# Mutational analysis of a nanobody designed against FtsZ

The target is the cell division protein FtsZ from Bacteroidaceae.

Target sequence: MEDYGYLVNEHEIECFSHSSSTDELVIRVKEVLDKLGEDLLNSSIDFERFVMIIEYNSQNELMMNEMNPIHEFIVKFVKDKKMCWGLSQHDDIEGVKITLVASK

Starting nanobody, numbered sequentially along the chain: QVQLVESGGALVQPGGSLRLSCAASGRTSSIIAMRWYRQAPGKEREWVAYIYFGNDYTLYEDSVKGRFTISRDDARNTVYLQMNSLKPEDTAVYYCAADARRGGFYFPYWGQGTQVTVSS

Computed backbone of the complex, before any changes:
């Protein structure tokens, strides 16, 4: 993983990642986002930029109603700061994994 | 690219109603959700309402529930915020934002805002 901090010495970058393998699809994204929220609350860094990558098992595709927890996370933790997010389908994971890369 | 233009802000009396519009242009088929925010003088911008285009699921901030309704008109690429029973504390600049796909990611796009003033 290339470190942008090497190119810009003032950047602070944190990478948080959590997974859930619960059978209840609506809950799996919420469970992971709650853990990511705890990571942000425990950090001393006031992040200003976020990238969220959502990886899910191809056998249990994300449903439309699973997008609502992403909005709730944005409202609570990202607010009106910069963010982008993406979805990636995988055969080799169980359930869902969400990685949040945050920087100043 | 997506451009958003808010309109419909006005001066209204307490108890009145107002409908805001957010017209989208550009790559509007890439939009998956739209949100309303507001910013009162001296305060942080706060979220007001949300609509997800996939299933028209809506969500509201607690102080506006039952008074405000977000809706969409796909044919006009427009999202509305119907505001009823307006109170002085609803005075703010109202912004719309859209989540739109570009490549493999969703990005937020913002409008410029429209002023709502609730005063006698």

Every structure and effect described here is a prediction, and none rests on a binding measurement.

(1) The first round applies R35N/Y52M/F105L/Y106M, and predicted affinity falls sharply. In the starting binder, R35 of CDR1 lies against target H71, and Y52 of CDR2 against target M64 and M67. In CDR3, F105 covers the target's I53, C84, W85 and G86, while Y106 packs against target W85 and pairs with its backbone. The variant cannot be placed reliably. Removing three aromatic rings plausibly costs buried surface, but no single mutation can be blamed. The starting design remains the incumbent.

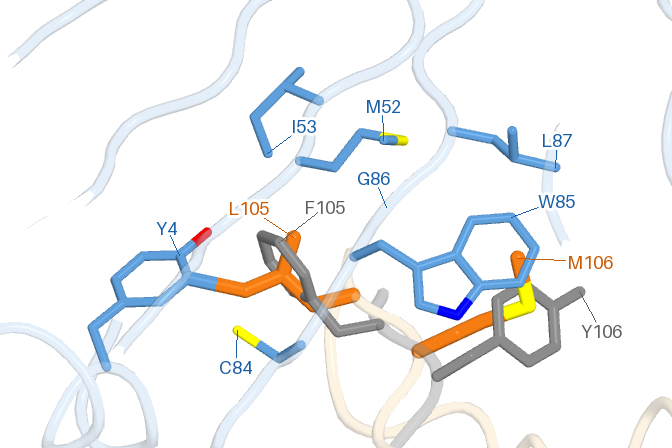
F105L/Y106M near target I53, C84 and W85, with old side chains gray, new ones orange and target residues blue. These views use one predicted model apiece and draw its polar contacts as dashes; the discussion ignores those that don't recur across predictions.

(2) Y57L/Y106V is predicted to weaken binding greatly. The incumbent rests Y57, in CDR2, on target N68 and Y106 on target W85. Both rings give way to smaller aliphatic groups that may cover these partners poorly, although no dependable model of the complex emerges to show this.

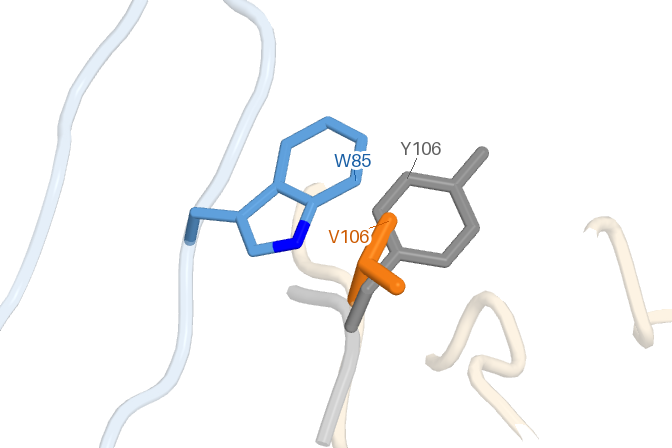
Y106V beside target W85.

(3) Y57N/F107Q is predicted to be severely damaging. Besides shortening binder residue 57, it replaces the CDR3 phenylalanine lying on target C84 with a polar amide. The new binding mode is unresolved, but glutamine is costly to strip of water and seems a poor partner for cysteine.

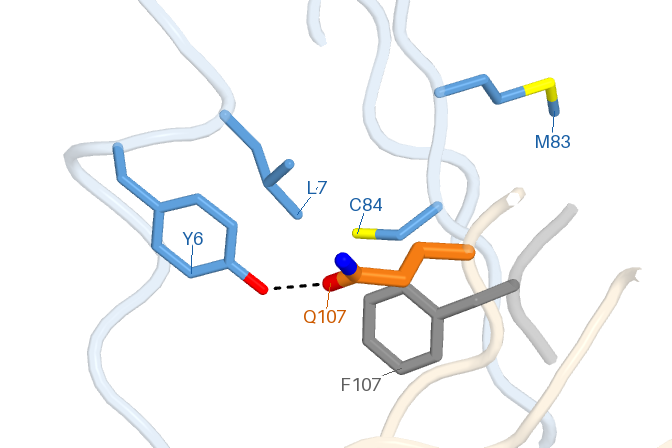
F107Q with target Y6, L7, M83 and C84.

(4) The single CDR2 mutation N55R is expected to reduce affinity. Binder N55 only grazes target M64, and the variant has no reliable placement. A long, charged side chain may be unwelcome beside methionine, though so marginal a contact does not explain the loss.

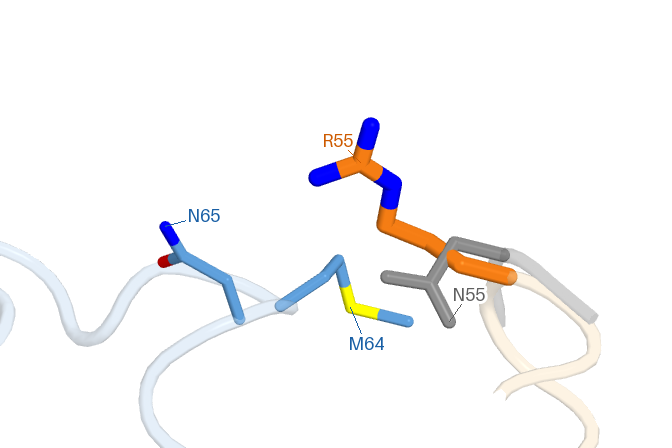
N55R near target M64 and N65.

(5) With I32L/F105P/Y106L/P108L, predicted affinity falls. In CDR1, L32 loses the contact that isoleucine makes with target W85. In CDR3, P105 reaches only C84 of the four target residues that phenylalanine covers. Binder L106 retains both the packing and the backbone hydrogen bond with target W85, and L108, like proline, merely brushes target M83. Lost packing at binder positions 32 and 105 is a plausible cause, but neither change is isolated.

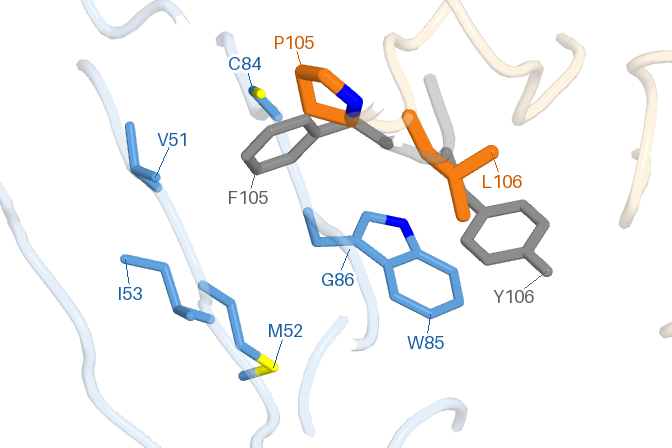
F105P/Y106L against target I53, C84, W85 and G86.

(6) Y50I/N55Y, both in CDR2, is predicted to weaken binding. The incumbent's Y50 lies against H71 on the target helix, while its N55 skims target M64. Isoleucine cannot offer histidine a flat ring, which may matter, but the variant's position is too uncertain to separate the two effects.

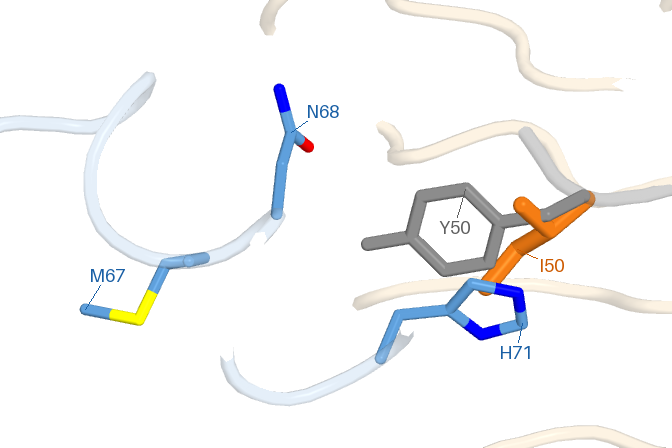
Y50I, with the variant laid onto the earlier pose, near target M67, N68 and H71.

(7) Predicted affinity falls steeply for G54S/F105N. Binder G54, in CDR2, hardly meets target M64, whereas F105 spans two target strands, at I53 and at C84 to G86. No trustworthy complex is obtained. Placing a small, polar side chain over that largely nonpolar patch seems the likelier source of harm.

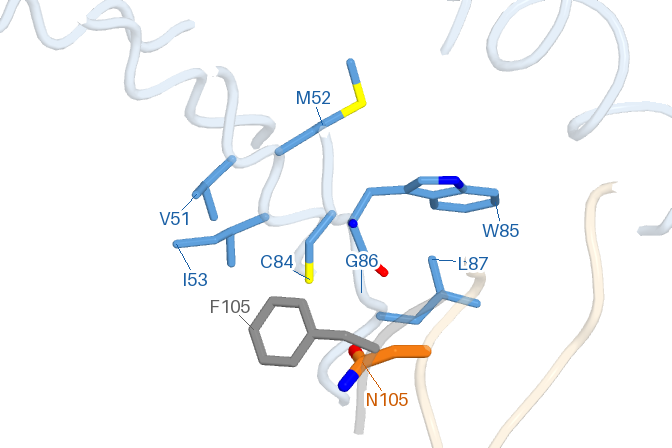
F105N near target V51 to I53 and C84 to L87.

(8) Y57N alone is expected to reduce affinity. It removes the ring that rests on target N68 and leaves the binder without a well-defined orientation, suggesting that asparagine is too short to substitute. The loss is smaller than in round 3, which implies that F107Q adds damage of its own there.

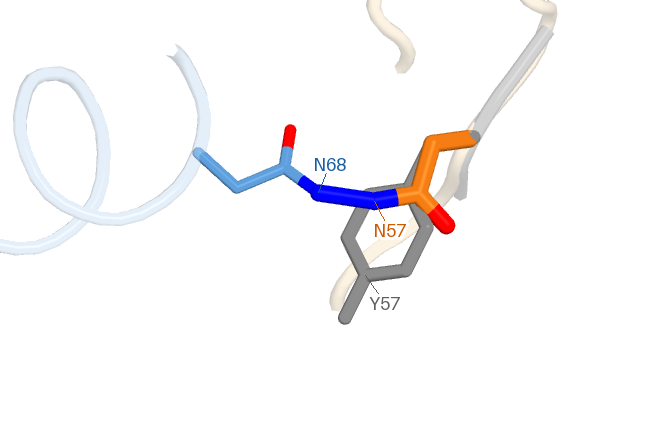
Y57N beside target N68.

(9) Y52F/Y106H is predicted to be tolerated, with affinity about level. Binder F52 keeps target M64 and M67 and adds H71, so the tyrosine hydroxyl appears dispensable. Binder H106 preserves the packing and backbone pairing with target W85 and makes a further hydrogen bond to that backbone. Both positions stay aromatic, but the added contacts bring no net gain, and the starting design is retained.

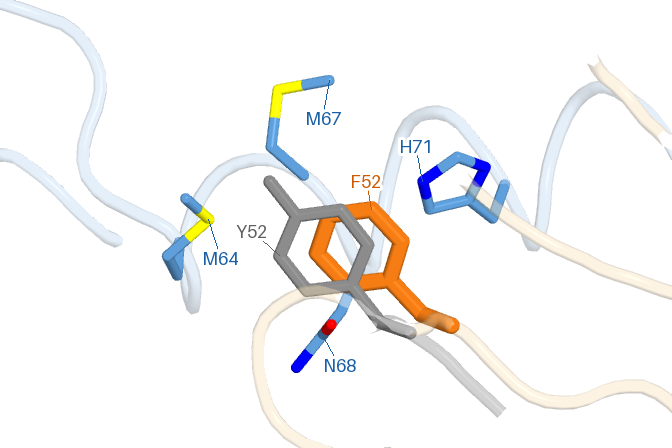
Y52F among target M64, M67, N68 and H71.

(10) Y52L/G54S leaves predicted affinity essentially unchanged. Binder L52 holds target M64 but loses M67, while S54 now packs against M64 and framework E44 gains a salt bridge to target K79. These changes may offset one another, and neither mutation is kept. The tolerance of S54 here points toward F105N as the main liability in round 7.

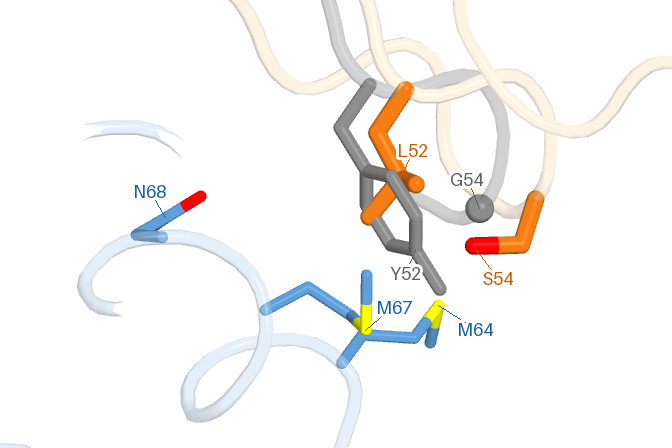
Y52L/G54S with target M64, M67 and N68.

(11) The single CDR3 mutation Y106F is predicted to strengthen binding. Binder F106 keeps the backbone hydrogen bond and packing with target W85 and extends its contact to target L87. Without the hydroxyl, the tip of the ring is nonpolar and presumably sits more comfortably against leucine. This variant becomes the incumbent.

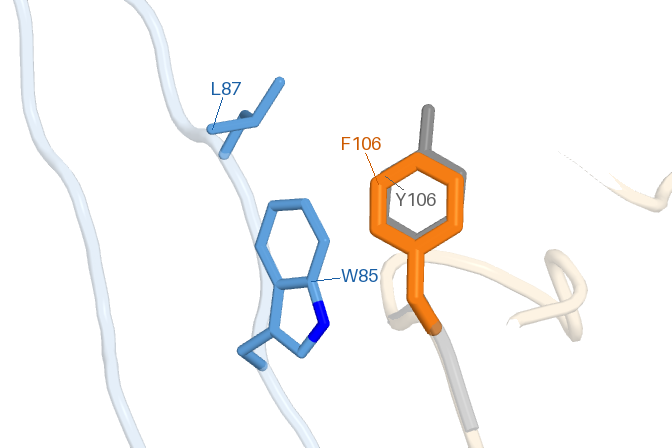
Y106F beside target W85 and L87.

(12) Y52L/Y57K/G104V/F106Y is expected to reduce affinity greatly. In the new incumbent, Y52 contacts target M64, M67 and H71, and Y57 lies on target N68 and hydrogen-bonds to E72. Its CDR3 residue G104 lightly skirts target W85 to L87. The variant has no credible placement. F106Y undoes the preceding gain, but the share of the other three mutations is unknown.

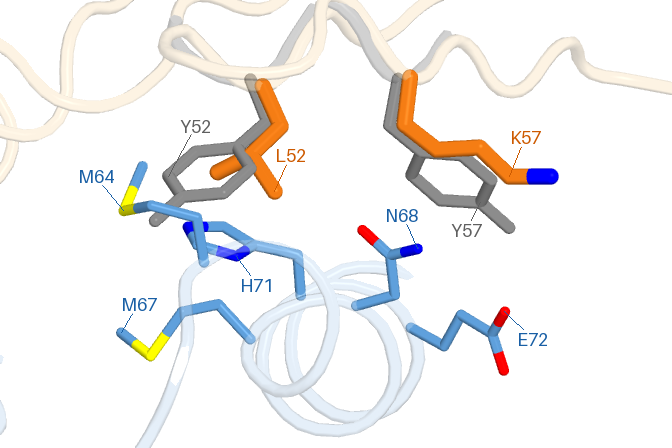
Y52L/Y57K near target M64, M67, N68, H71 and E72.

(13) For R35H/Y52L/Y57A/R102F, predicted affinity falls sharply. The binder shifts on the target, and H35 packs and hydrogen-bonds with target H71, where R35 only skims I74, V75 and K79. Binder A57 trades target N68 and E72 for M64, while L52 and CDR3 F102 find no lasting partner. Binder Y37, W47 and Y50 gain packing on target V75, N68 and M64, respectively. However, binder I32 leaves target W85, Y37 loses its hydrogen bond to the target K79 backbone, and R45 loses its salt bridge to target D80. The new contacts apparently cannot repay these losses.

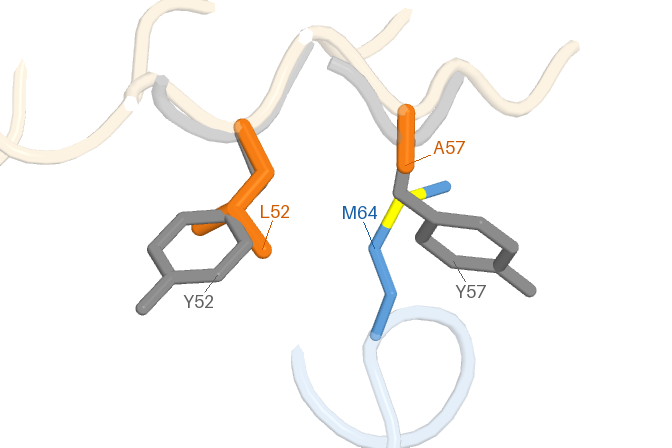
Y52L/Y57A near target M64, with the old binder laid onto the new pose.

(14) R102T/F107L, both in CDR3, is predicted to be damaging. Binder R102 has only a glancing contact with target Y4, and T102 has no persistent one. Binder L107 still meets target C84. Leucine may fill that site less well than a ring, but the contacts offer no clear explanation. The Y106F design remains the incumbent.

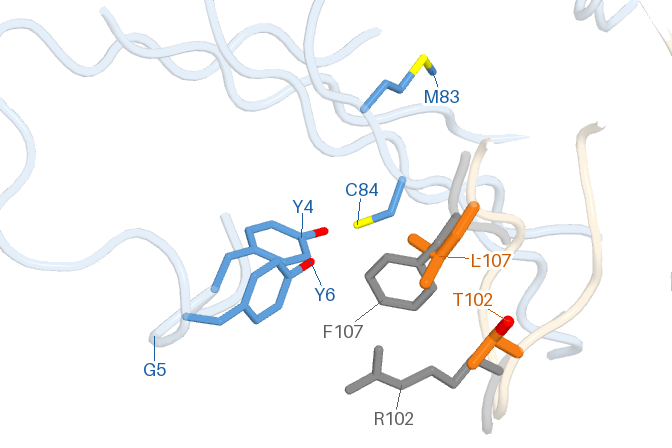
R102T/F107L with target Y4, Y6, M83 and C84.

(15) I32T/A33V/Y57K/F105W is expected to enhance affinity. In CDR1, T32 gives up target W85, while V33 turns a faint contact with target H71 into packing. Binder K57 still lies along target N68 and replaces the hydrogen bond to E72 with a salt bridge, offering reach and charge that asparagine lacks. Binder W105 keeps target C84 to G86 and contacts V51 instead of I53. Elsewhere, binder G104 gains a backbone hydrogen bond with target L87, Y52 reaches target N68, and Y50 adds target V75. Binder Y50 also loses a hydrogen bond to target H71, and L59 leaves target E72. The credit cannot be apportioned, and all four mutations are carried forward.

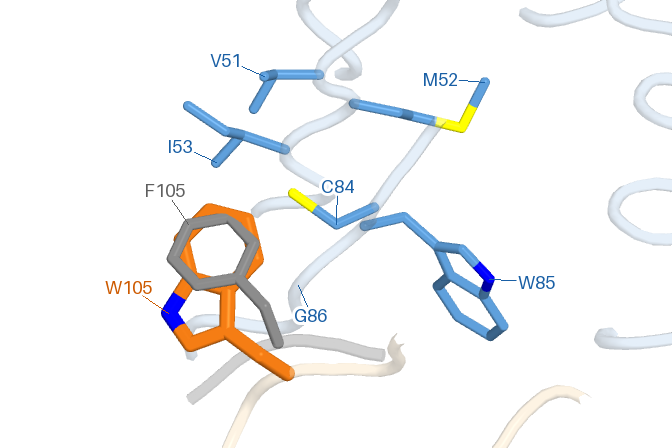
F105W against target V51 to I53 and C84 to G86.

(16) With Y52L/G104V, predicted affinity rises. Binder L52 retains target N68 and H71 but gives up packing on M64 and M67 and a hydrogen bond to the M64 backbone. Binder V104 keeps the backbone bond with target L87, and framework Y37 loses its packing on target K79. The contacts do not explain the gain, although valine favors extended conformations and may steady the strand pairing. Both mutations are kept. They also occur in round 12, alongside Y106 and without T32, V33 or W105, so their value may depend on context.

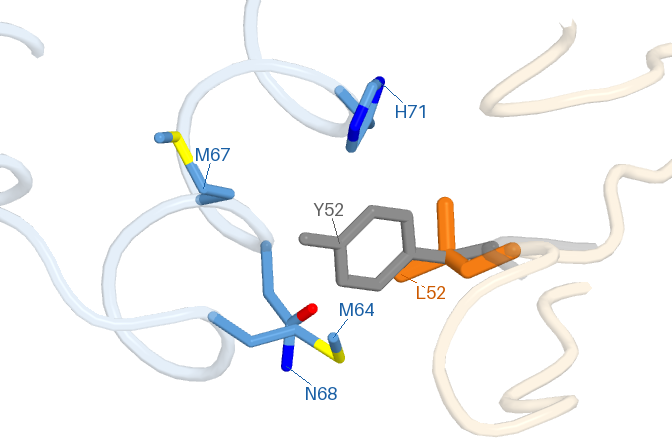
Y52L among target M64, M67, N68 and H71.

The best design is that of round 16, I32T/A33V/Y52L/Y57K/G104V/F105W/Y106F. Its interface is modelled with confidence, and its predicted affinity is far above that of the start.

Final sequence: QVQLVESGGALVQPGGSLRLSCAASGRTSSITVMRWYRQAPGKEREWVAYILFGNDKTLYEDSVKGRFTISRDDARNTVYLQMNSLKPEDTAVYYCAADARRGVWFFPYWGQGTQVTVSS

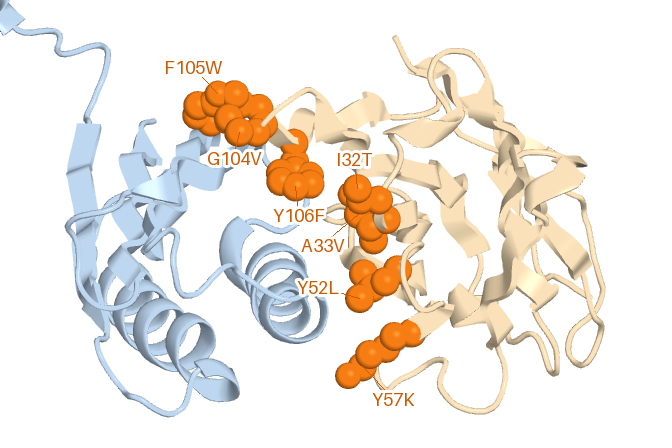
The whole final complex, with the target pale blue, the binder pale orange and side chains that differ from the start as orange spheres.

The predictions favor a binder whose CDR3 runs along the target strand from M83 to L87, pairing its backbone at positions 104 and 106 with target L87 and W85. They favor nonpolar side chains over this strand: a large aromatic at 105, phenylalanine rather than tyrosine at 106, and phenylalanine at 107, with valine accommodated at 104.

On the target helix, the preferred design surrounds H71 with binder V33, Y50 and L52, and sets framework W47 against target V75. Binder position 52 accepts an aromatic ring or leucine, depending on the background. Position 57 appears to suit tyrosine or lysine, although the lysine salt bridge is not among the final model's main contacts. Framework Y37, R45 and W110 hold the target loop at K79 and D80, with arginine supplying the countercharge.

The predictions disfavor arginine at binder position 55 and asparagine at 57. Every combination that removes the ring at 105, 106 or 107 also lowers predicted affinity, as does the one that shifts the framework away from its polar contacts with target K79 and D80.